# Editing an antibody against a clostridial transcriptional regulator

The target is a predicted transcriptional regulator from Clostridia, possibly a single domain of it.

Target sequence (residues written without a prefix): MISYKPLFETMSAKGITSYALFKKGFPKATYYSIRKGNSVSTNTINQLCKILKCSVSDIIEYVEDEE

Starting antibody Fv (heavy chain H: and light chain L:, each numbered sequentially): VH: EVQLVESGGGLVQPGGSLRLSCVASGLTFSNYAMSWVRQAPGKGLEWVSAISGSGGSTYYSDSVKGRFTISRDSSMNTLYLQMDSLRVEDTAVYFCARLFPFFDDPYYDSDVDRDYWGQGTLVTVSS VL: QSVVTQPPSVSAAPGQKVTISCSGGSFDDDRYSVSWYQQLPGTAPKLLIYDNSYRASGIPDRFSGSKSGTSATLDITGLQTGDEADYYCGTGDRVLYTLVFGGGTKLTVL

This is the structural model for those sequences.
């Protein structure tokens, strides 16, 4: 499965809040969808990388599912 | 099933101290910012304090700042509220809660669209 | 902003609509997040609406919230006798990391 755990770790490490994301134009509905574990477009990943000045691996990771 | 169970309430004299505990089950405790909310008998809700999932950040209402200390022990899935210099106006039912995060929690939390509350523990401050 | 106001009570008949207000804040900015809670007699509160207008898990769409200007509202349509409860708004400040509850509104279904 794809996990957003790296995103939240990146935000914490950089001291960037959800409010700061919203002020930079990141949609609240998309943020709450991410918090619920829903899939997003690669355009959303691109936007996060630009705002957070990081790579894709700082946003998402693959976690192997158990059988 | 998530359960939050408060304990440690009781009768105490003004100027006294009391420590409340809240044991969590059915959730990964370190993933959640936690709060204390109180309700005086026959009155409305008052938010008291919150602590981040990691325990690195703590927040207090002005009415308790300097007198109350929130803490957590993730190994025991337990939230604490140390209450010092108690006053009659601190008399209330104290709820342990996981509220909608009004401040950022750096941990993944798939339950953003729901809350969890205990049933409360009564603190009475009276001479 | 540290004080928000709710009417102390509202009432309406089953099947009707009621609107509960949460007033006195500066709600124009995403800095302030409004949540709504239902408290049935003798129970802990339950989240209805988070961040102004998003329904909590399991809450039917006859509950809706909005925020504009200096007020936020909770609308309840299709009133049922089981909706009799106290209702609270909670205003979160994303800058100061604090929460302020309104004084509560008792809803009576007549």
């Amino acid at each position: 499965m794809i996990s957003y755990k790296p995103l939240f770790e990146t935000m914490s490490a950089k001291g960037i809040t959800s409010y700061a994301l919203f002020k930079k134009g990141f949609p609240k509905a998309t943020y709450y969808s991410i918090r619920k574990g829903n899939s997003v477009s690669t355009n959303t990943i691109n936007q996060l990388c630009k705002i957070l000045k990081c790579s894709v691996s700082d946003i998402i990771e693959y976690v192997e599912d158990e059988e | 099933e998530v359960q939050l169970v408060e304990s440690g309430g009781g009768l105490v004299q003004p100027g006294g101290s009391l420590r409340l505990s809240c044991v969590a089950s059915g959730l990964t405790f370190s993933n959640y910012a936690m709060s204390w909310v109180r309700q005086a008998p026959g009155k409305g809700l008052e938010w008291v304090s919150a602590i981040s999932g990691s325990g690195g950040s703590t927040y207090y209402s002005d009415s308790v700042k300097g007198r109350f200390t929130i803490s957590r022990d993730s190994s025991m899935n337990t939230l604490y509220l140390q209450m010092d210099s108690l006053r009659v106006e601190d008399t209330a039912v104290y709820f342990c809660a996981r509220l909608f995060p009004f401040f950022d929690d750096p941990y993944y939390d798939s339950d953003v669209d729901r809350d969890y509350w205990g049933q409360g523990t009564l603190v009475t401050v009276s001479s | 902003q540290s004080v928000v106001t709710q009417p102390p009570s509202v009432s309406a008949a089953p099947g009707q609509k009621v609107t509960i207000s949460c007033s006195g804040g500066s709600f124009d900015d995403d800095r302030y997040s409004v949540s709504w809670y239902q408290q049935l007699p003798g129970t802990a509160p339950k989240l209805l609406i988070y961040d102004n207008s998003y329904r909590a898990s399991g809450i039917p769409d006859r509950f809706s919230g909005s925020k504009s200007g200096t007020s936020a509202t909770l609308d309840i349509t299709g009133l049922q006798t089981g909706d009799e409860a106290d209702y609270y708004c909670g205003t979160g400040d994303r800058v100061l990391y604090t929460l302020v509850f309104g004084g509560g509104t008792k809803l009576t279904v007549l």

Every structure and outcome here comes from computation rather than measurement.

## The heavy-chain CDR3 and the surface around Y32

Q: H:D104 rests against T17 and S18 and hydrogen-bonds to the backbone and side chain of S18, while H:P106 grazes F8 and S12. Compared with the starting design, does the variant with H:D104F and H:P106K have improved predicted binding?

A: No, predicted binding declines, and the starting design remains the parent, the best design so far. The variant has no reliable pose. Phenylalanine cannot make aspartate's side-chain hydrogen bonds, a plausible cost, though the lysine may also contribute.

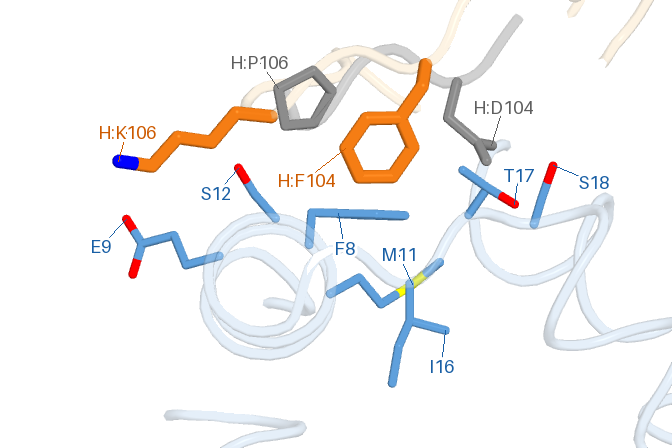
H:D104F and H:P106K near F8, S12, T17 and S18, with old side chains in gray, new ones in orange and target residues in blue. Dashes in these pictures mark polar contacts in a single prediction; the description keeps to bonds found in a majority of the models.

Q: H:F100 and the framework residue L:Y50 both lean on Y32. Does predicted binding survive H:F100G and L:Y50R intact?

A: No, it weakens sharply, and no convincing complex emerges. Removing two aromatic neighbours probably leaves Y32 poorly supported, but the edits cannot be judged separately.

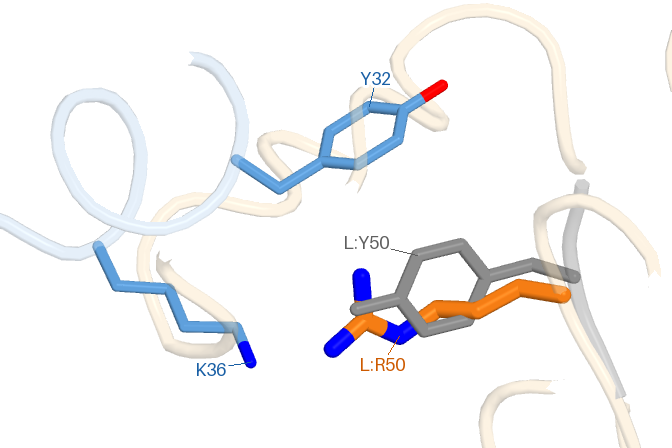
L:Y50R beside Y32 and K36, with the variant laid onto the parent's pose.

Q: L:R94, in the light-chain CDR3, touches Y19, hydrogen-bonds to Y32 and lies near the positive charge of K28. How is predicted binding affected by L:R94Y?

A: Positively, and this variant becomes the parent. The tyrosine keeps the Y19 contact. Elsewhere, H:Y108 meets K5 and L:Y54 meets K28, while L:D30 loses its salt bridge to K28. Relief of repulsion between two positive side chains is a likely reason for the gain.

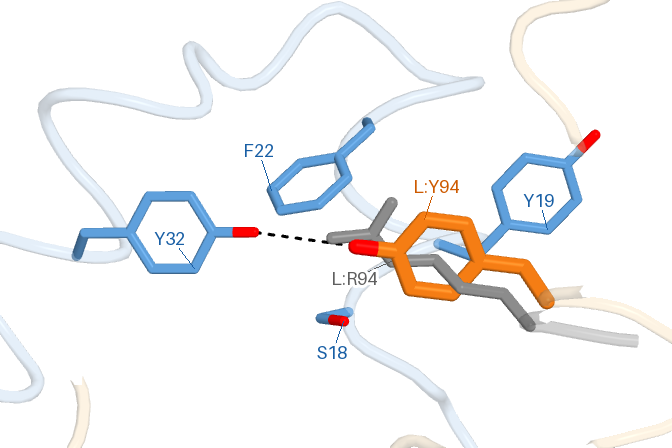
L:R94Y among S18, Y19, F22 and Y32.

## The stretch from R35 to G37

Q: H:R98, at the base of the heavy-chain CDR3, also sits near a positive residue, R35. Does H:R98D make this a better predicted binder?

A: No, a much worse one, with no dependable pose. Reversing the charge looks favorable on paper, so the contacts do not explain the result. The arginine may help organize its own aspartate-rich loop.

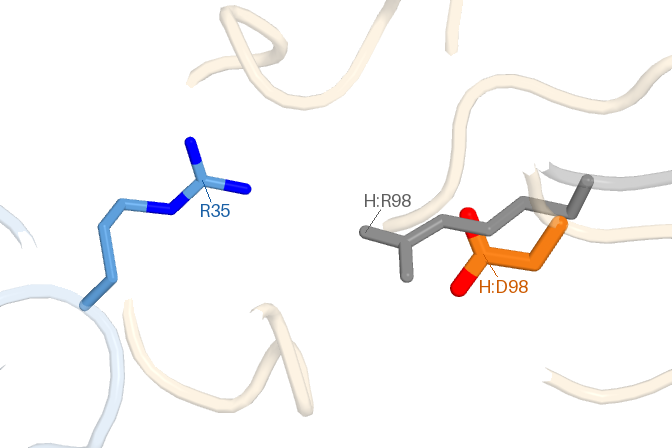
H:R98D next to R35.

Q: H:S110 brushes R35 and K36, and L:D30, in the light-chain CDR1, only just reaches Y19. Is the variant with H:S110H and L:D30F predicted to bind worse than the parent?

A: Yes, it is worse. The histidine lies against K36 and hydrogen-bonds to its backbone, and the phenylalanine meets Y19 and F22. H:Y108 gains R35 and L:V95 gains Y19, while L:Y54 loses K28. The added contacts do not account for a decline, and they show that touching more of the target need not help.

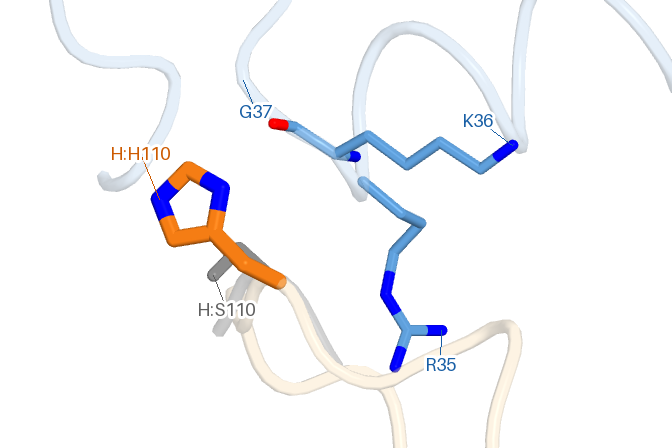
H:S110H alongside R35, K36 and G37.

Q: The parent still has H:S110 at the fringe of R35 and K36. Does H:S110L alone improve predicted binding?

A: No, it declines, and the binder's placement becomes uncertain. A bulky, oily leucine may be a poor match for this charged edge.

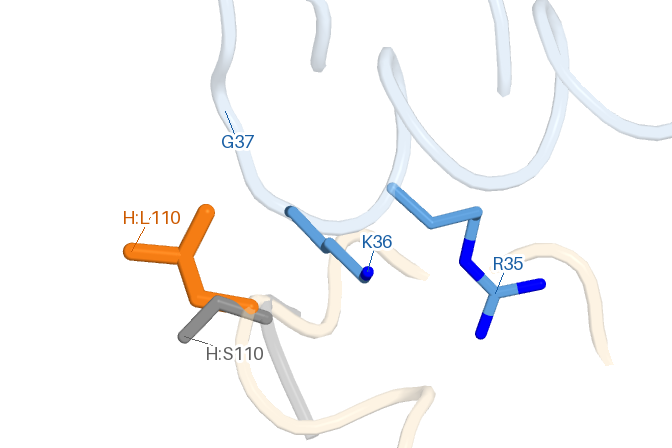
H:S110L alongside R35, K36 and G37.

## The patches at F8, S18 and K28

Q: H:Y108 lies against K5 and F8, while L:D30 skims Y19. Does predicted binding survive H:Y108R and L:D30N intact?

A: No, it weakens greatly, leaving no trustworthy pose. Arginine removes a ring from beside F8 and brings positive charge toward K5. Both could hurt, although the light-chain edit may share the blame.

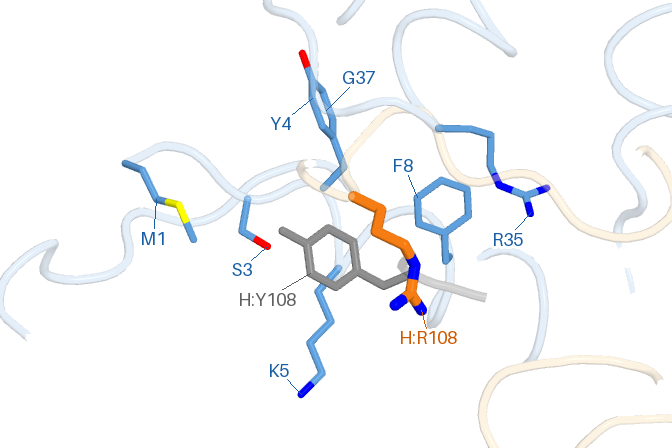
H:Y108R near K5, F8 and R35, with the variant laid onto the parent's pose.

Q: H:D104 contacts T17 and hydrogen-bonds to S18, and L:Y97, in the light-chain CDR3, lightly touches T17. How is predicted binding affected by H:D104H with L:Y97S?

A: Very negatively, and the complex cannot be modelled with confidence. Both variants that replace H:D104 lose ground, suggesting that S18 suits a compact hydrogen-bond acceptor, though each carries a second edit.

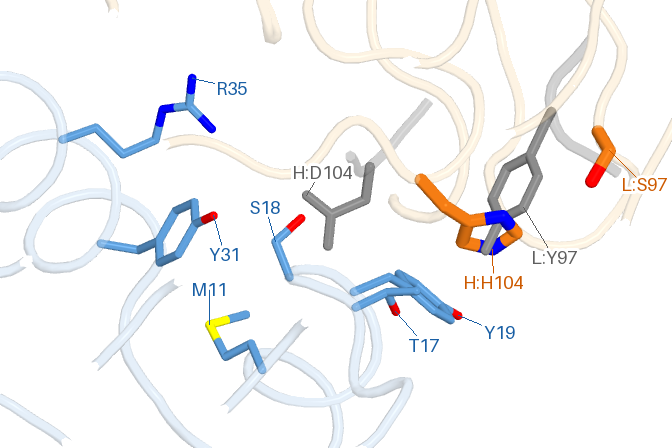
H:D104H and L:Y97S around T17, S18 and Y19.

Q: H:Y107 grazes F8 and R35, and L:Y50 sits against Y32. Do H:Y107F and L:Y50F make this a better predicted binder?

A: No, a worse one. Each edit removes only a hydroxyl, and both rings keep their contacts, while H:V112 loses K36. These small changes offer no clear explanation.

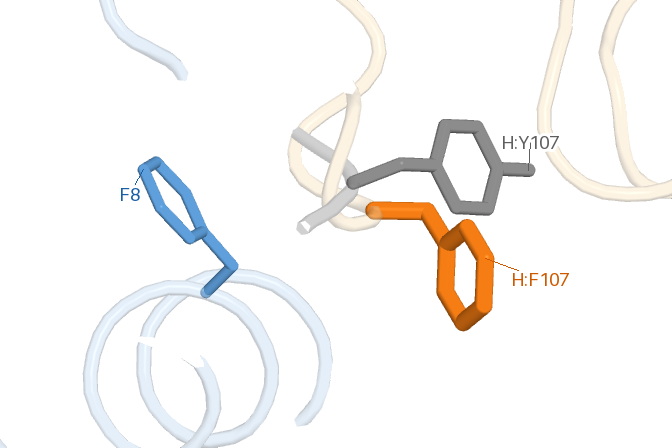
H:Y107F beside F8.

Q: L:D51, in the light-chain CDR2, nestles against K28 and Y32, with a salt bridge to the first and a hydrogen bond to the second. Is the L:D51W variant predicted to bind worse than the parent?

A: Yes, far worse, with no credible pose. Tryptophan cannot pair with the lysine's charge and is probably too large for the aspartate's space.

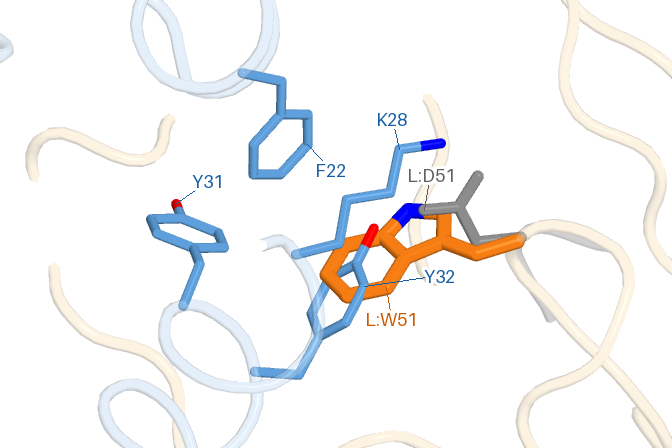
L:D51W among F22, K28, Y31 and Y32, with the variant laid onto the parent's pose.

## The heavy-chain CDR3 between F8 and R35

Q: H:P101 makes glancing contact with Y32, and in this parent H:P106 rests on M11. Do H:P101M and H:P106G improve predicted binding?

A: Yes, it improves, and both edits pass into the new parent. The methionine only brushes Y32, and the glycine has no lasting target contact. Elsewhere, H:F100 and H:F103 settle against R35 and H:D111 forms a backbone-to-backbone hydrogen bond with it, while H:V112 leaves R35 and K36. Proline restricts the backbone, so removing two may let the loop refit around R35.

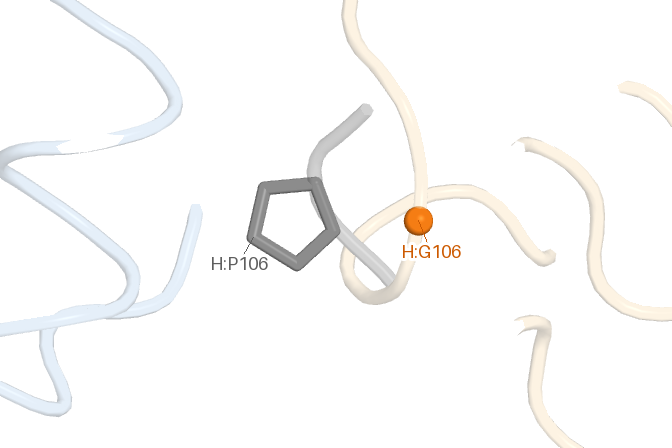
H:P106G, with the old binder laid onto the new pose and no target residue close enough to draw.

Q: H:F100 now presses on Y32 and R35 and hydrogen-bonds to R35 through its own backbone, whereas H:D105 has no consistent target contact. Does predicted binding survive H:F100W and H:D105S intact?

A: No, it weakens. The tryptophan scarcely reaches Y32, and the serine finds no steady partner. R35 loses its hydrogen bond and salt bridge with H:D111 and bonds to H:D104 and the H:D109 backbone instead, while H:V112 meets Y32. The larger ring may upset the arrangement around R35, but this pair cannot establish that.

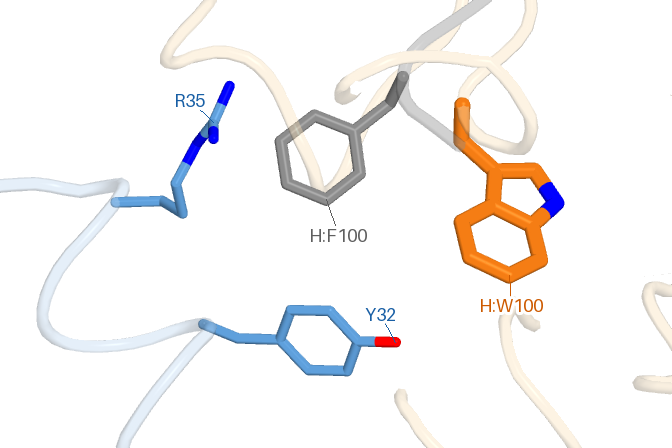
H:F100W beside Y32 and R35.

Q: H:Y107 only skims F8, and H:S110 lightly touches R35, K36 and G37. How is predicted binding affected by H:Y107F with H:S110N?

A: Very positively, and this variant becomes the parent. H:F107 fits against F8, E9 and S12, while H:N110 stays peripheral, brushing M1, R35, K36 and G37. H:F103 loses R35.

Without its hydroxyl, the ring may sit more easily on this helix. Yet the same edit appears in the earlier, losing variant with L:Y50F. The reshaped loop or the different partner edit could explain the contrast, so the credit belongs to the pair.

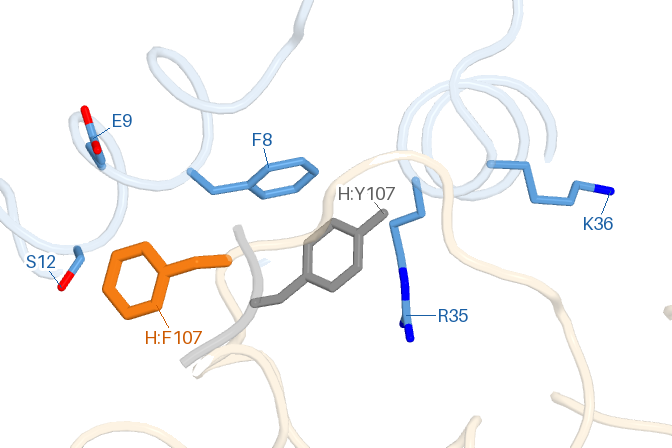
H:Y107F with F8, E9, S12, R35 and K36.

Q: Next door, H:Y108 contacts F8 and R35. Does H:Y108W make this a better predicted binder?

A: No, a far worse one. Tryptophan keeps both contacts and H:D109 gains a hydrogen bond to S3, but H:F107 loses S12. The bigger ring may nudge its neighbour, though the contacts hardly explain so large a drop.

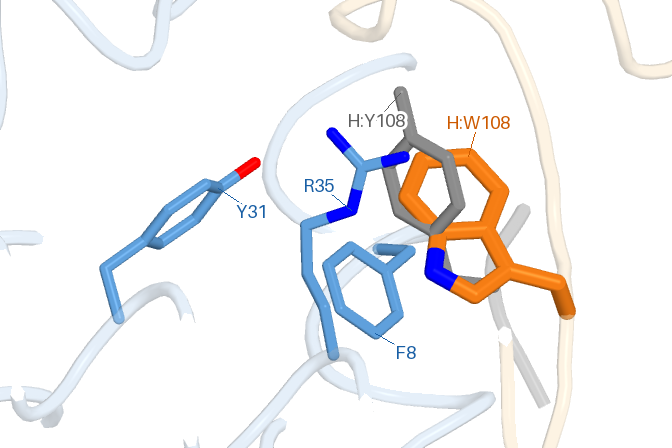
H:Y108W among F8, Y31 and R35.

Q: H:F100 holds Y32 and R35, while L:D28, in the light-chain CDR1, has no stable contact with the target. Is the variant with H:F100W and L:D28N predicted to bind worse than the parent?

A: Yes, much worse. The tryptophan merely grazes Y32, and the asparagine stays unengaged. H:F103 gains Y31 and R35 and H:Y108 gains K5, but H:F107 loses its hold on F8, E9 and S12. The disturbance seems to spread along the loop.

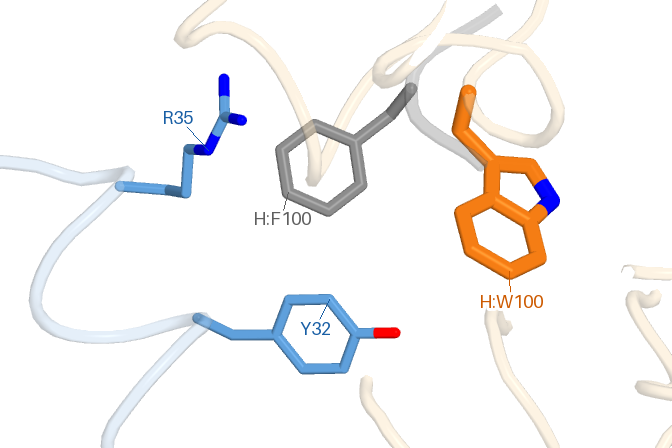
H:F100W, from the variant that also carries L:D28N, near Y32 and R35.

Q: With H:F100 still against Y32 and R35 in the parent, does H:F100W on its own improve predicted binding?

A: No, it declines steeply, so this edit needs no partner to do harm. Again the tryptophan keeps only a faint contact with Y32. H:F103 moves against S18, Y31 and Y32, while H:F107 loses F8 and S12. All three variants with H:F100W suggest that the larger ring fits poorly where phenylalanine sits.

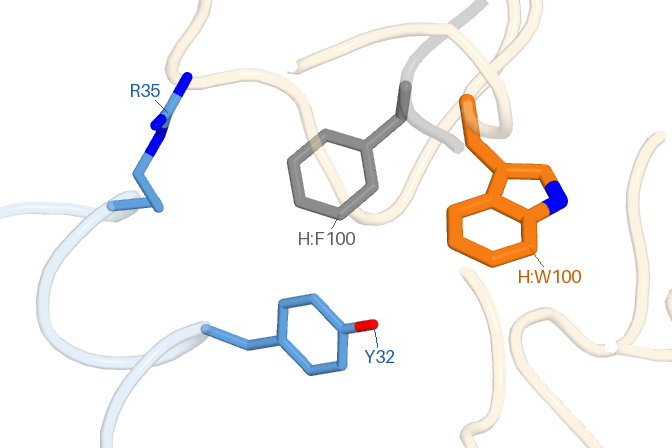
H:F100W as a single edit, near Y32 and R35.

## The whole interface

The best design carries L:R94Y, H:P101M, H:P106G, H:Y107F and H:S110N. It is predicted to bind far better than the start, and its interface is modelled with confidence.

Final sequence: VH: EVQLVESGGGLVQPGGSLRLSCVASGLTFSNYAMSWVRQAPGKGLEWVSAISGSGGSTYYSDSVKGRFTISRDSSMNTLYLQMDSLRVEDTAVYFCARLFMFFDDGFYDNDVDRDYWGQGTLVTVSS VL: QSVVTQPPSVSAAPGQKVTISCSGGSFDDDRYSVSWYQQLPGTAPKLLIYDNSYRASGIPDRFSGSKSGTSATLDITGLQTGDEADYYCGTGDYVLYTLVFGGGTKLTVL

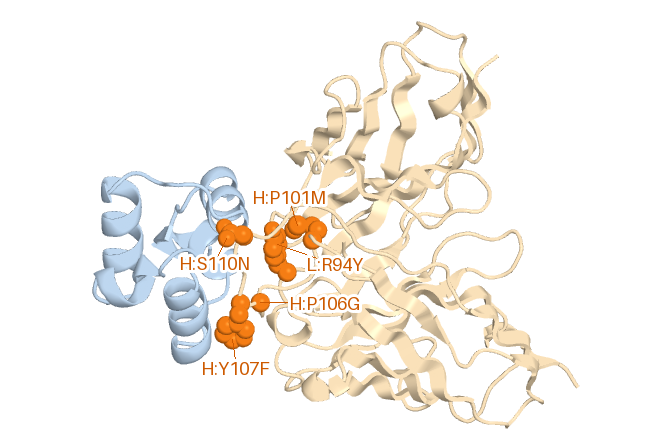
The final complex, with the target in pale blue, the binder in pale orange and side chains that differ from the start as orange spheres.

The predictions favor aromatic side chains of the right size against the target's own rings. In the heavy chain, that means H:F100 on Y32 and R35, H:F107 on F8, E9 and S12, and H:Y108 on F8 and R35. In the light chain, L:Y50 and L:Y54 meet Y32, while L:Y94 covers Y19 and F22 and hydrogen-bonds to Y32 without putting positive charge near K28.

Around these rings, the favored design uses aspartates for the polar work: L:D51 pairs with K28, L:D30 with K23, H:D111 with R35 and H:D113 with K36, and H:D104 hydrogen-bonds to S18. The predictions also favor replacing the prolines at H:101 and H:106 together, and keeping a small polar residue at H:110.

They argue against tryptophan at H:100, H:108 or L:51, leucine at H:110, and reversing the charge of H:R98. Less directly, they also discourage giving up H:D104 or stripping the aromatic neighbours from Y32.